Researcher: A tryptophan lies among the small hydrophobic side chains of a largely helical site, with charged residues around them. It belongs to our target, a hemerythrin-like metal-binding protein from Burkholderiales.

Target sequence: MTQFSQEAGLSADAPYELVWSDAMVLGHAPIDAAHEEFVEVVTALGRCTEESMLACLEALDTHLVSHFETEREWMERTGFPPADCHLDEHQRVLDTVQQVYSRALAGTITLLAVKRLAEALVDWFPGHATYMDSALSTWINKKVYGGAPVVLRRHAVPSDWRADATA

Starting minibinder: MTVEEFLESARRFYRRFAREGFPGTSAEILYIFFGGALFLDSLPPEDQERVERRLRELRRRMRRLRRRRLQ

The two are predicted to dock like this:
Amino acid sequence: MTQFSQEAGLSADAPYELVWSDAMVLGHAPIDAAHEEFVEVVTALGRCTEESMLACLEALDTHLVSHFETEREWMERTGFPPADCHLDEHQRVLDTVQQVYSRALAGTITLLAVKRLAEALVDWFPGHATYMDSALSTWINKKVYGGAPVVLRRHAVPSDWRADATA
Amino acid sequence: MTVEEFLESARRFYRRFAREGFPGTSAEILYIFFGGALFLDSLPPEDQERVERRLRELRRRMRRLRRRRLQ
């Protein structure tokens, strides 16, 4: 059981940590590799201490810059139609992480707030991966590999998610 | 931004999620789950505790709904 979940009083019905599994594989190796690393850096952030907080935030920032740039390059290269919404969400996540990191460097944020950021990323990521990065992965495979079917390990997408016209 | 405005936004997001199964707009997702940490850190301790309690309740319900829908 993670210290973050127990100390923040966040454990109730399910773990507040991401656990990498085959169910998270989208079928595009560069994105899947970035997602596995995301799980690692967010888990480390959730477990951080006063002493490790800055290093964990730096690792998260470095990861997100690289991760989101990789996805941006694929969107641009393949002409991904909903790219603007996807990139905007990435920028908002990155802005928030960088604000927290900047405040941590200045000594004006608490360890608890940093752990709240980790929890927020845990809550955000499964939906983002399942509905936005899955669409990108499918699009890339279609444009690059001629539309060969991508077999998702978790086939069921919630039917109510497909009704999300957004906005 | 007031505590009540933040909590109303969170409740509105949860009601939309419960009804329609989508997380709402990108701005609401980011606000509730990323911006909320900074907002909470700026509050007096008694307000932080009150807000955290209500957010924990909403998050538990959201996570249960999400798990049921993925199964």
């Amino acid at each position: 059981m993670t210290q973050f979940s127990q100390e923040a009083g966040l454990s109730a019905d399910a773990p507040y940590e991401l656990v990498w599994s085959d169910a998270m594989v989208l079928g595009h190796a560069p994105i899947d590799a970035a997602h596995e690393e995301f799980v690692e850096v967010v888990t480390a952030l959730g477990r951080c201490t006063e002493e490790s907080m800055l290093a964990c935030l730096e690792a998260l920032d470095t990861h997100l810059v690289s991760h989101f740039e990789t996805e941006r390059e694929w969107m641009e290269r393949t002409g991904f139609p909903p790219a603007d919404c996807h990139l905007d969400e990435h920028q908002r996540v990155l802005d928030t992480v960088q604000q927290v990191y900047s405040r941590a460097l200045a000594g004006t944020i608490t360890l608890l707030a940093v752990k709240r950021l980790a929890e927020a990323l845990v809550d955000w990521f499964p939906g983002h991966a399942t509905y936005m990065d899955s669409a990108l992965s499918t699009w890339i495979n279609k444009k690059v590999y001629g539309g060969a079917p991508v077999v998702l390990r978790r086939h069921a997408v919630p039917s109510d998610w497909r009704a999300d016209a957004t906005a | 931004m007031t505590v009540e405005e933040f909590l109303e936004s969170a409740r509105r997001f949860y009601r939309r999620f419960a009804r329609e199964g989508f997380p709402g707009t990108s701005a609401e997702i980011l606000y509730i789950f990323f911006g909320g940490a900074l907002f909470l850190d700026s509050l007096p301790p008694e307000d932080q505790e009150r807000v955290e309690r209500r957010l924990r309740e909403l998050r538990r319900r959201m996570r249960r709904l999400r798990r049921r829908r993925l199964q």

How do they meet?

Modeller: Every structure and every shift in binding here is a computed prediction, with nothing measured. The binder's second helix lays L30, F33, F34 and L38 across the target's V93, T96, V100, A120 and that tryptophan, W124. Its third helix offers E52 to the target's R116, and R59 to E119 and D123.

Researcher: What comes of F to L at position 34, in the second helix?

Modeller: It outperforms the starting design in silico and becomes the incumbent. Leucine keeps the target's V93, A120 and L121 but gives up T96 and W124. The pose shifts, bringing the binder's F22, P23 and R59 against the target's H128, Y131 and Y16, respectively. The smaller hydrophobic side chain may let the binder settle more closely.

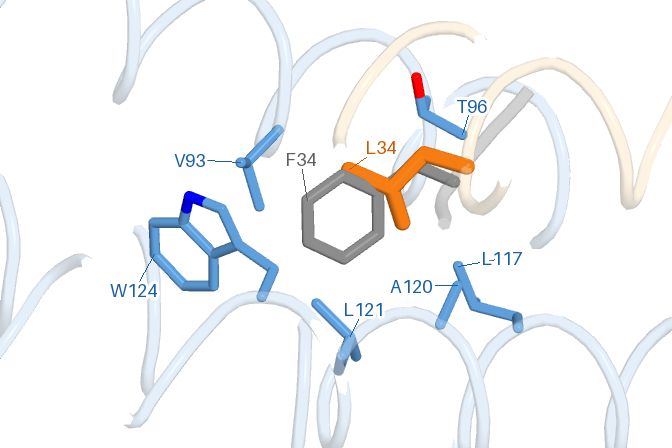
F to L at position 34 near target V93, A120 and W124, with the old side chain gray, the new one orange and target residues blue. Only one of the repeated predictions is pictured each time, with dashes for its possible hydrogen bonds; the description keeps to bonds found in a majority of the models.

Researcher: And R to N at position 59, in the third helix?

Modeller: The variant scores far below the incumbent, with no reliable placement on the target. Arginine lay against the target's Y16 and formed salt bridges with E119 and D123. Short, neutral asparagine probably lacks the reach and charge this acidic patch calls for.

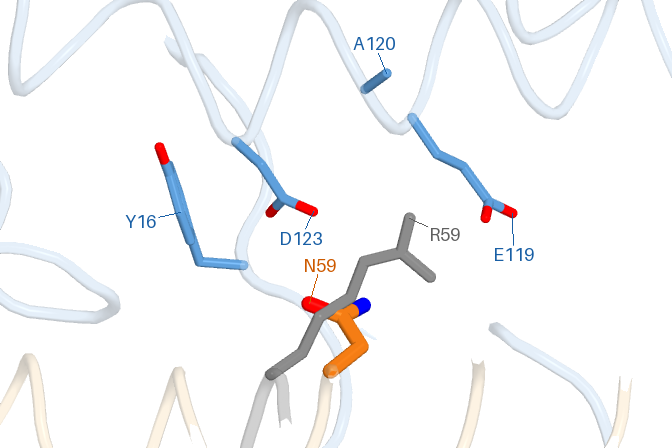
R to N at position 59, with target Y16, E119 and D123.

Researcher: What about D to G at position 41, in the second helix?

Modeller: That underperforms in silico. Aspartate hydrogen-bonded to the target's T110 and touched A113, whereas glycine only grazes that region. The pose moves, and the binder's F33 and R66 lose the target's D123. The missing hydrogen bond may matter, as may glycine's poor helix propensity.

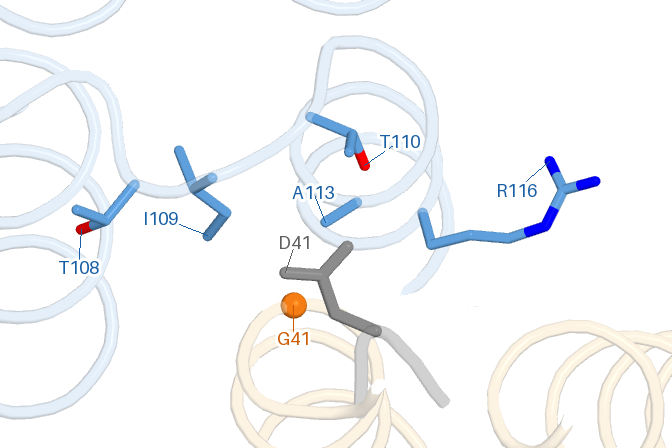
D to G at position 41, with target I109, T110 and A113.

Researcher: How does E to G at position 52, in the third helix, fare?

Modeller: It scores below the incumbent. The salt bridge to the target's R116 disappears, and glycine offers nothing in its place. In the shifted pose the binder's A27 reaches the target's E89, but F22, I29 and L30 lose contacts. The charge pair plausibly helps hold the binder in register.

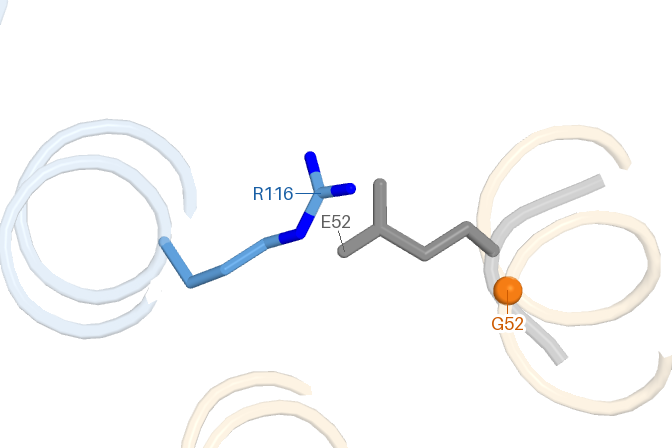
E to G at position 52, with target R116.

Researcher: Suppose we make D to L at position 41.

Modeller: This underperforms in silico. Leucine rests against the target's R103, I109 and A113 but cannot hydrogen-bond to T110. The pose shifts so that the binder's L40 leaves the target's R116, while its R56 approaches that like charge. With glycine also falling short, a small polar acid seems better suited here.

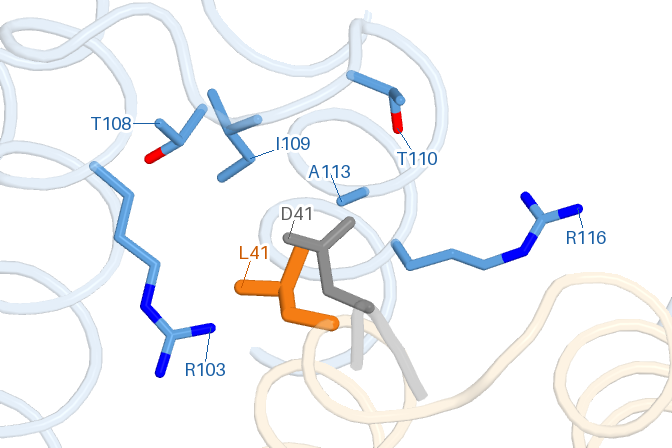
D to L at position 41, with target R103, I109, T110 and A113.

Researcher: Take these together: F to G at position 22, D to F at position 41, R to F at position 56 and R to A at position 67.

Modeller: The combination scores far below the incumbent and finds no dependable pose. The binder's F22, in a loop, had covered the target's G127, H128 and Y131, and D41 had bonded to T110. R56 and R67 made little or no contact. Losing the loop's ring and the aspartate could both hurt, but blame cannot be divided.

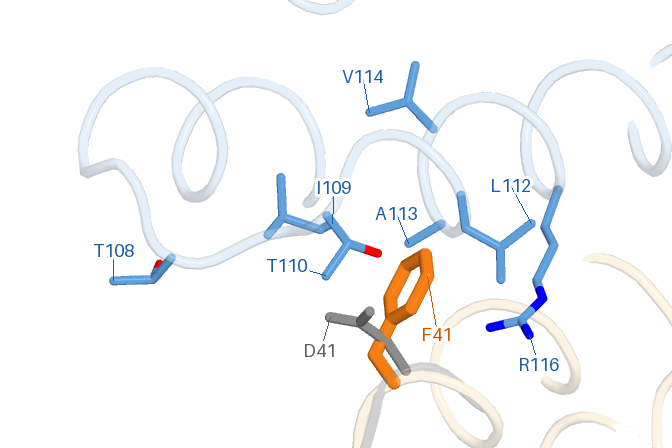
D to F at position 41, laid onto the earlier pose, with target T110, A113 and R116.

Researcher: What of A to Y at position 37, R to E at position 56, R to M at position 59 and L to V at position 70?

Modeller: They underperform badly in silico, leaving the binding mode unresolved. Methionine cannot make R59's salt bridges, and tyrosine may crowd the spot where A37 met the target's R116. The binder's R56 and L70 only brushed the target. The result fits the earlier loss at 59 without isolating it.

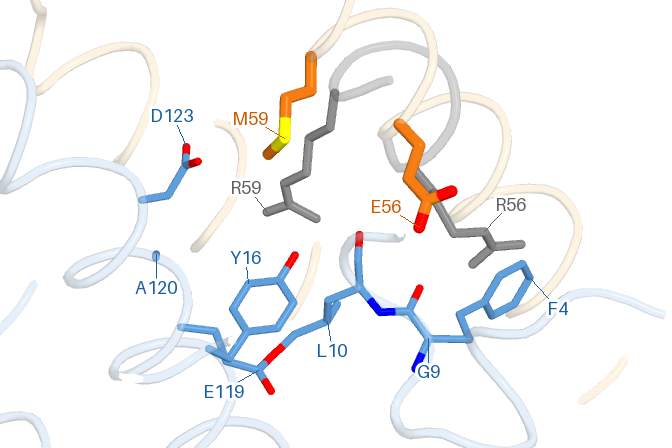
R to M at position 59 and R to E at position 56, with target Y16, E119 and D123.

Researcher: And F to L at position 13, in the first helix?

Modeller: It scores above the incumbent and replaces it. Neither side chain has a lasting contact with the target, and the binder's I29 actually loses the target's W124, so the contacts do not explain the gain.

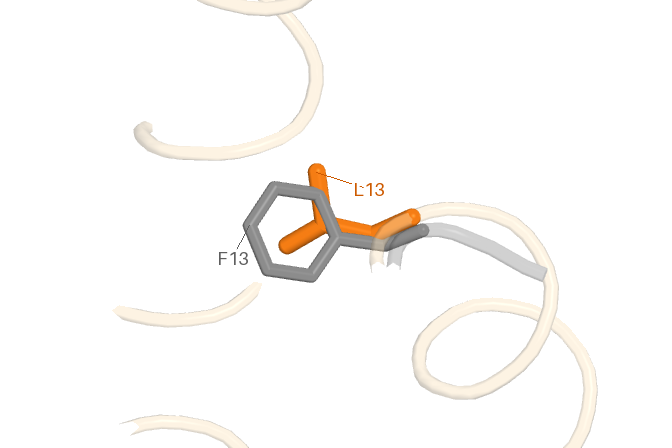
F to L at position 13, with no target residue near enough to draw.

Researcher: How about E to P at position 52?

Modeller: In silico it underperforms by a wide margin, and no convincing complex forms. Like glycine, proline removes the salt bridge with the target's R116. It also lacks the backbone NH a helix needs, which may explain the heavier loss.

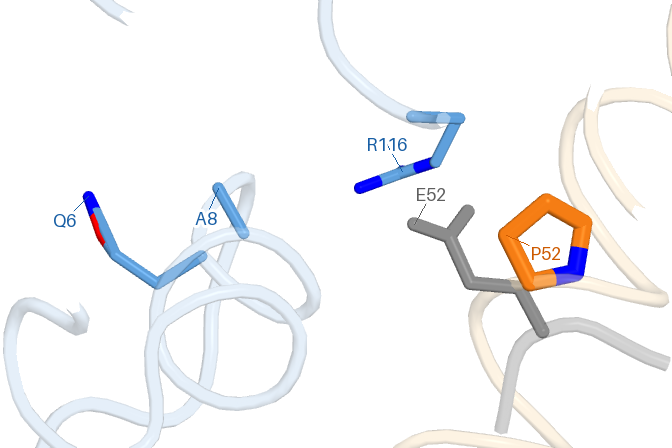
E to P at position 52, with target Q6, A8 and R116.

Researcher: What does P to T at position 44, in a loop, do?

Modeller: The variant scores below the incumbent. Neither residue engages the target consistently, yet the binder's L30 loses the target's V93, and R59 loses Y16. Proline's rigidity may help orient the helices on either side.

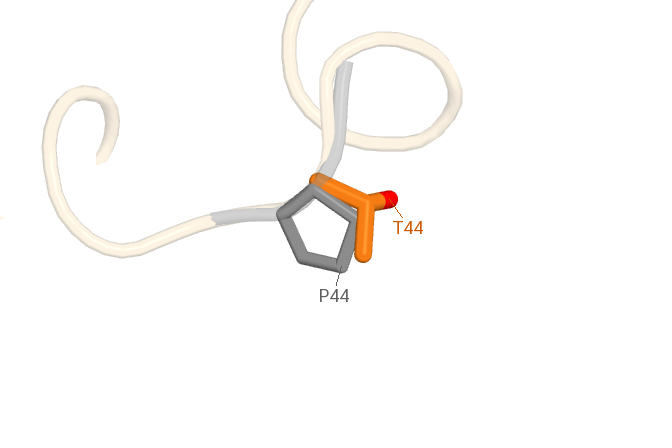
P to T at position 44, with the old binder laid onto the new pose and no target residue near enough to draw.

Researcher: Consider F to D at position 22, L to E at position 38 and R to Y at position 59.

Modeller: That set scores far below the incumbent, without a trustworthy pose. Acids replace the binder's ring against the target's G127, H128 and Y131, and its leucine against Q99 and V100. The salt bridge from R59 to the target's D123 goes too. Any of these could be responsible.

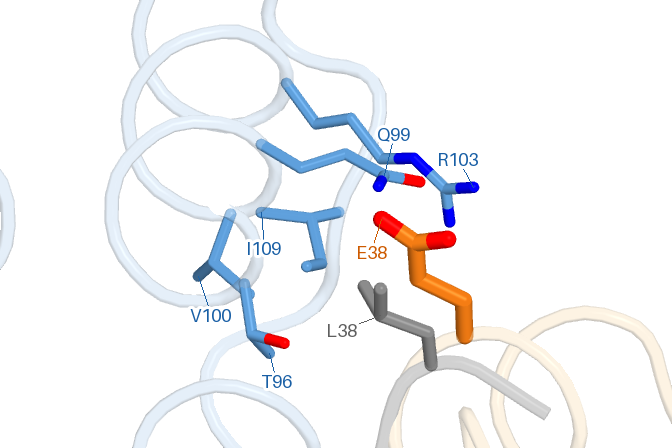
L to E at position 38, laid onto the earlier pose, with target Q99, V100 and R103.

Researcher: And A to Y at position 37, Q to D at position 48 and E to I at position 52?

Modeller: Together they underperform severely in silico, and the binder's position becomes uncertain. All these sites faced the target's R116, though Q48 only skimmed it. Isoleucine forfeits the salt bridge and tyrosine may be too bulky, but neither is tested alone.

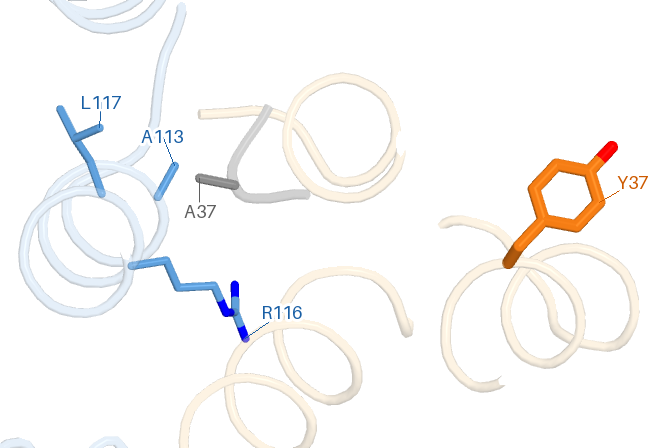
A to Y at position 37, laid onto the earlier pose, with target A113, R116 and L117.

Researcher: In the second helix, what about S to Q at position 26, A to S at position 27, Y to D at position 31 and A to V at position 37?

Modeller: This variant outperforms the incumbent in silico, and all its changes carry forward. Q26 keeps serine's hydrogen bond to the target's E89 and also leans on G127. S27 hydrogen-bonds to the target's R92, which alanine hardly reached, and D31 forms a salt bridge with it where tyrosine had no stable partner. V37 adds the target's L117 alongside R116. The binder's L30, L34 and L38 each shed a hydrophobic contact, so the new interactions seem to outweigh those losses, though no single change can take the credit.

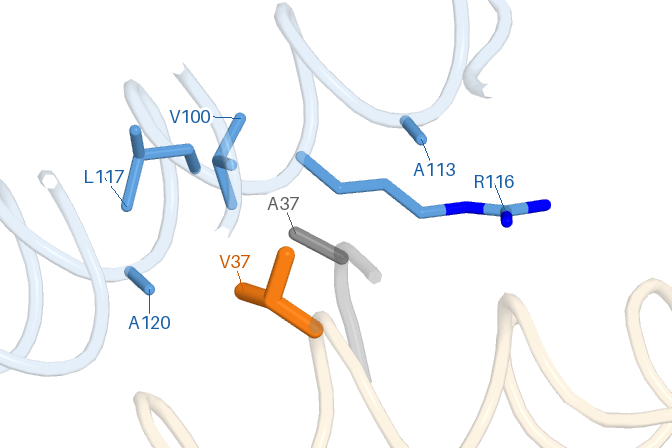
A to V at position 37, with target A113, R116 and L117.

Researcher: What happens with V to A at position 3, in the first helix?

Modeller: It scores below the incumbent. Both residues stay clear of the interface, although the binder's L34 loses the target's A120. Any effect is presumably indirect.

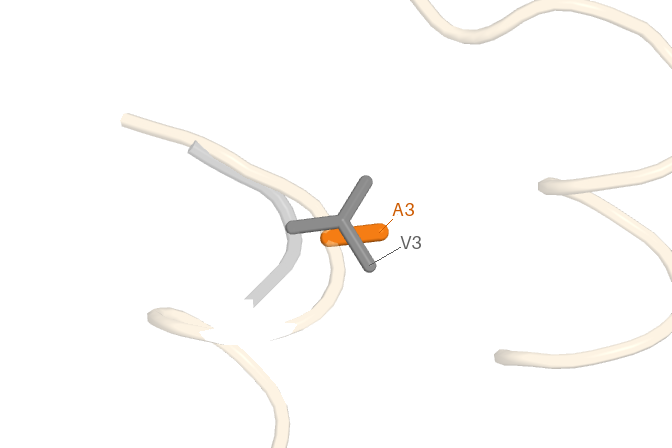
V to A at position 3, with no target residue near enough to draw.

Researcher: Take I to K at position 29, L to T at position 38 and R to D at position 59.

Modeller: These underperform sharply in silico, with no credible docking arrangement. The binder's I29 lightly touched the target's D123 and W124, and L38 lay against Q99 and R103. Aspartate at 59 puts an acid where arginine paired with the target's E119 and D123. Repulsion is a likely contributor, though the other changes may add to it.

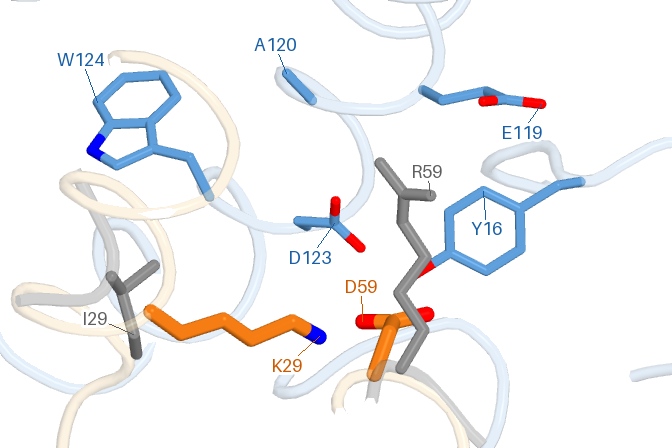
R to D at position 59 and I to K at position 29, laid onto the earlier pose, with target E119, D123 and W124.

Researcher: How do Y to E at position 14, L to A at position 65 and L to A at position 70 fare?

Modeller: The variant scores above the incumbent and takes over. These positions, in the first and third helices, make no persistent target contact before or after. Trimming hydrophobic surface might suit the binder itself, but the interface offers no explanation.

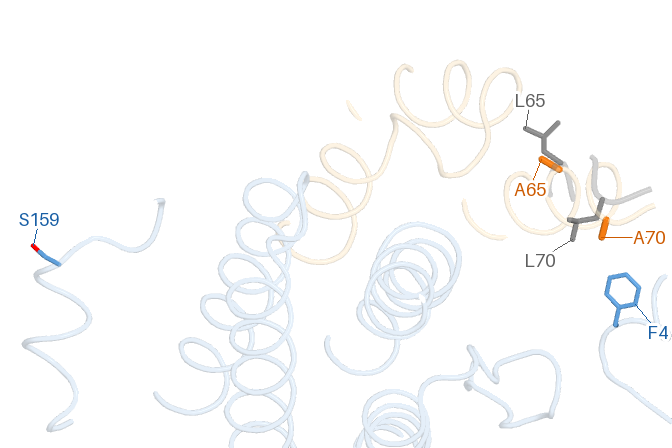
L to A at positions 65 and 70, with target F4 and S159.

Researcher: And F to R at position 22, P to E at position 23, Q to V at position 26 and Q to R at position 48?

Modeller: That underperforms in silico. R22 hydrogen-bonds to the target's D123 backbone but loses phenylalanine's contact with Y131, which E23 still touches as proline did. V26 gives up the hydrogen bond to the target's E89, and R48 trades one with R116 for a nearby like charge. Those polar losses may outweigh the hydrophobic contacts that the binder's L30 and L34 regain.

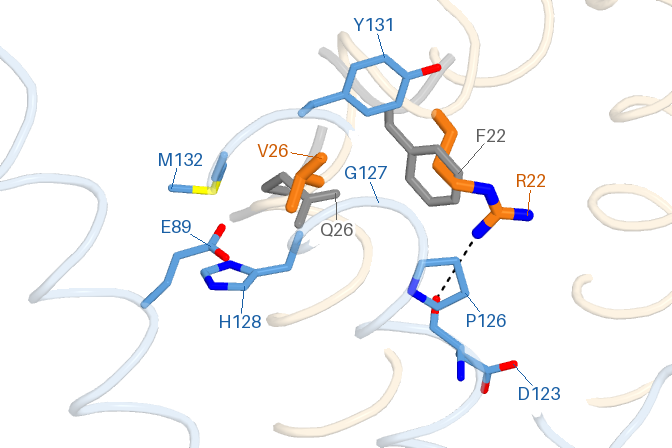
F to R at position 22 and Q to V at position 26, with target E89, D123, G127 and Y131.

Researcher: Which design stands best overall?

Modeller: The incumbent carrying L13, E14, Q26, S27, D31, L34, V37, A65 and A70. It scores far above the start, with a confidently predicted interface.

Final sequence: MTVEEFLESARRLERRFAREGFPGTQSEILDIFLGGVLFLDSLPPEDQERVERRLRELRRRMRRARRRRAQ

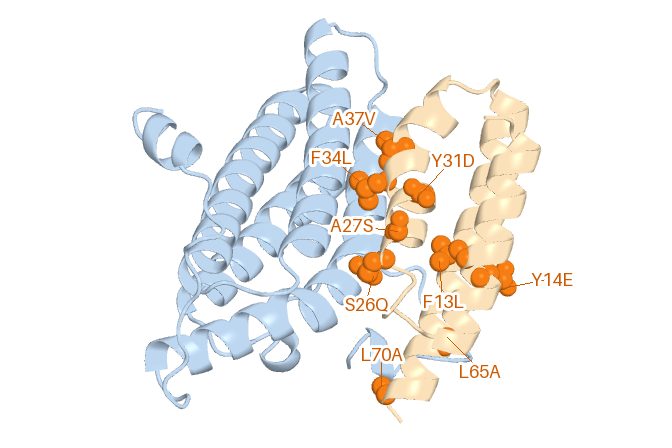
The whole final complex, with the target pale blue, the binder pale orange and side chains that differ from the start as orange spheres.

Researcher: What does this target want from a binder?

Modeller: The predictions favor a hydrophobic helix face with matched charges around it. Binder positions 29, 30, 33, 34 and 37 cover the target's L117, A120 and W124, with leucine preferred to phenylalanine at 34. The clearest charge preferences are arginine at 59 for the target's E119 and D123, and glutamate at 52 for R116. Aspartate at 41 beats glycine and leucine, although its T110 hydrogen bond is absent from the final model.

Support from combined changes is less certain. It favors F22 against the target's Y131, polar Q26, S27 and D31 facing E89 and R92, valine at 37 and leucine at 38. The predictions argue against glycine or proline at these helical contacts and against replacing the loop's P44 with threonine. Tyrosine at 37, and like charges facing the target's R116 or its acidic patch, also look best avoided.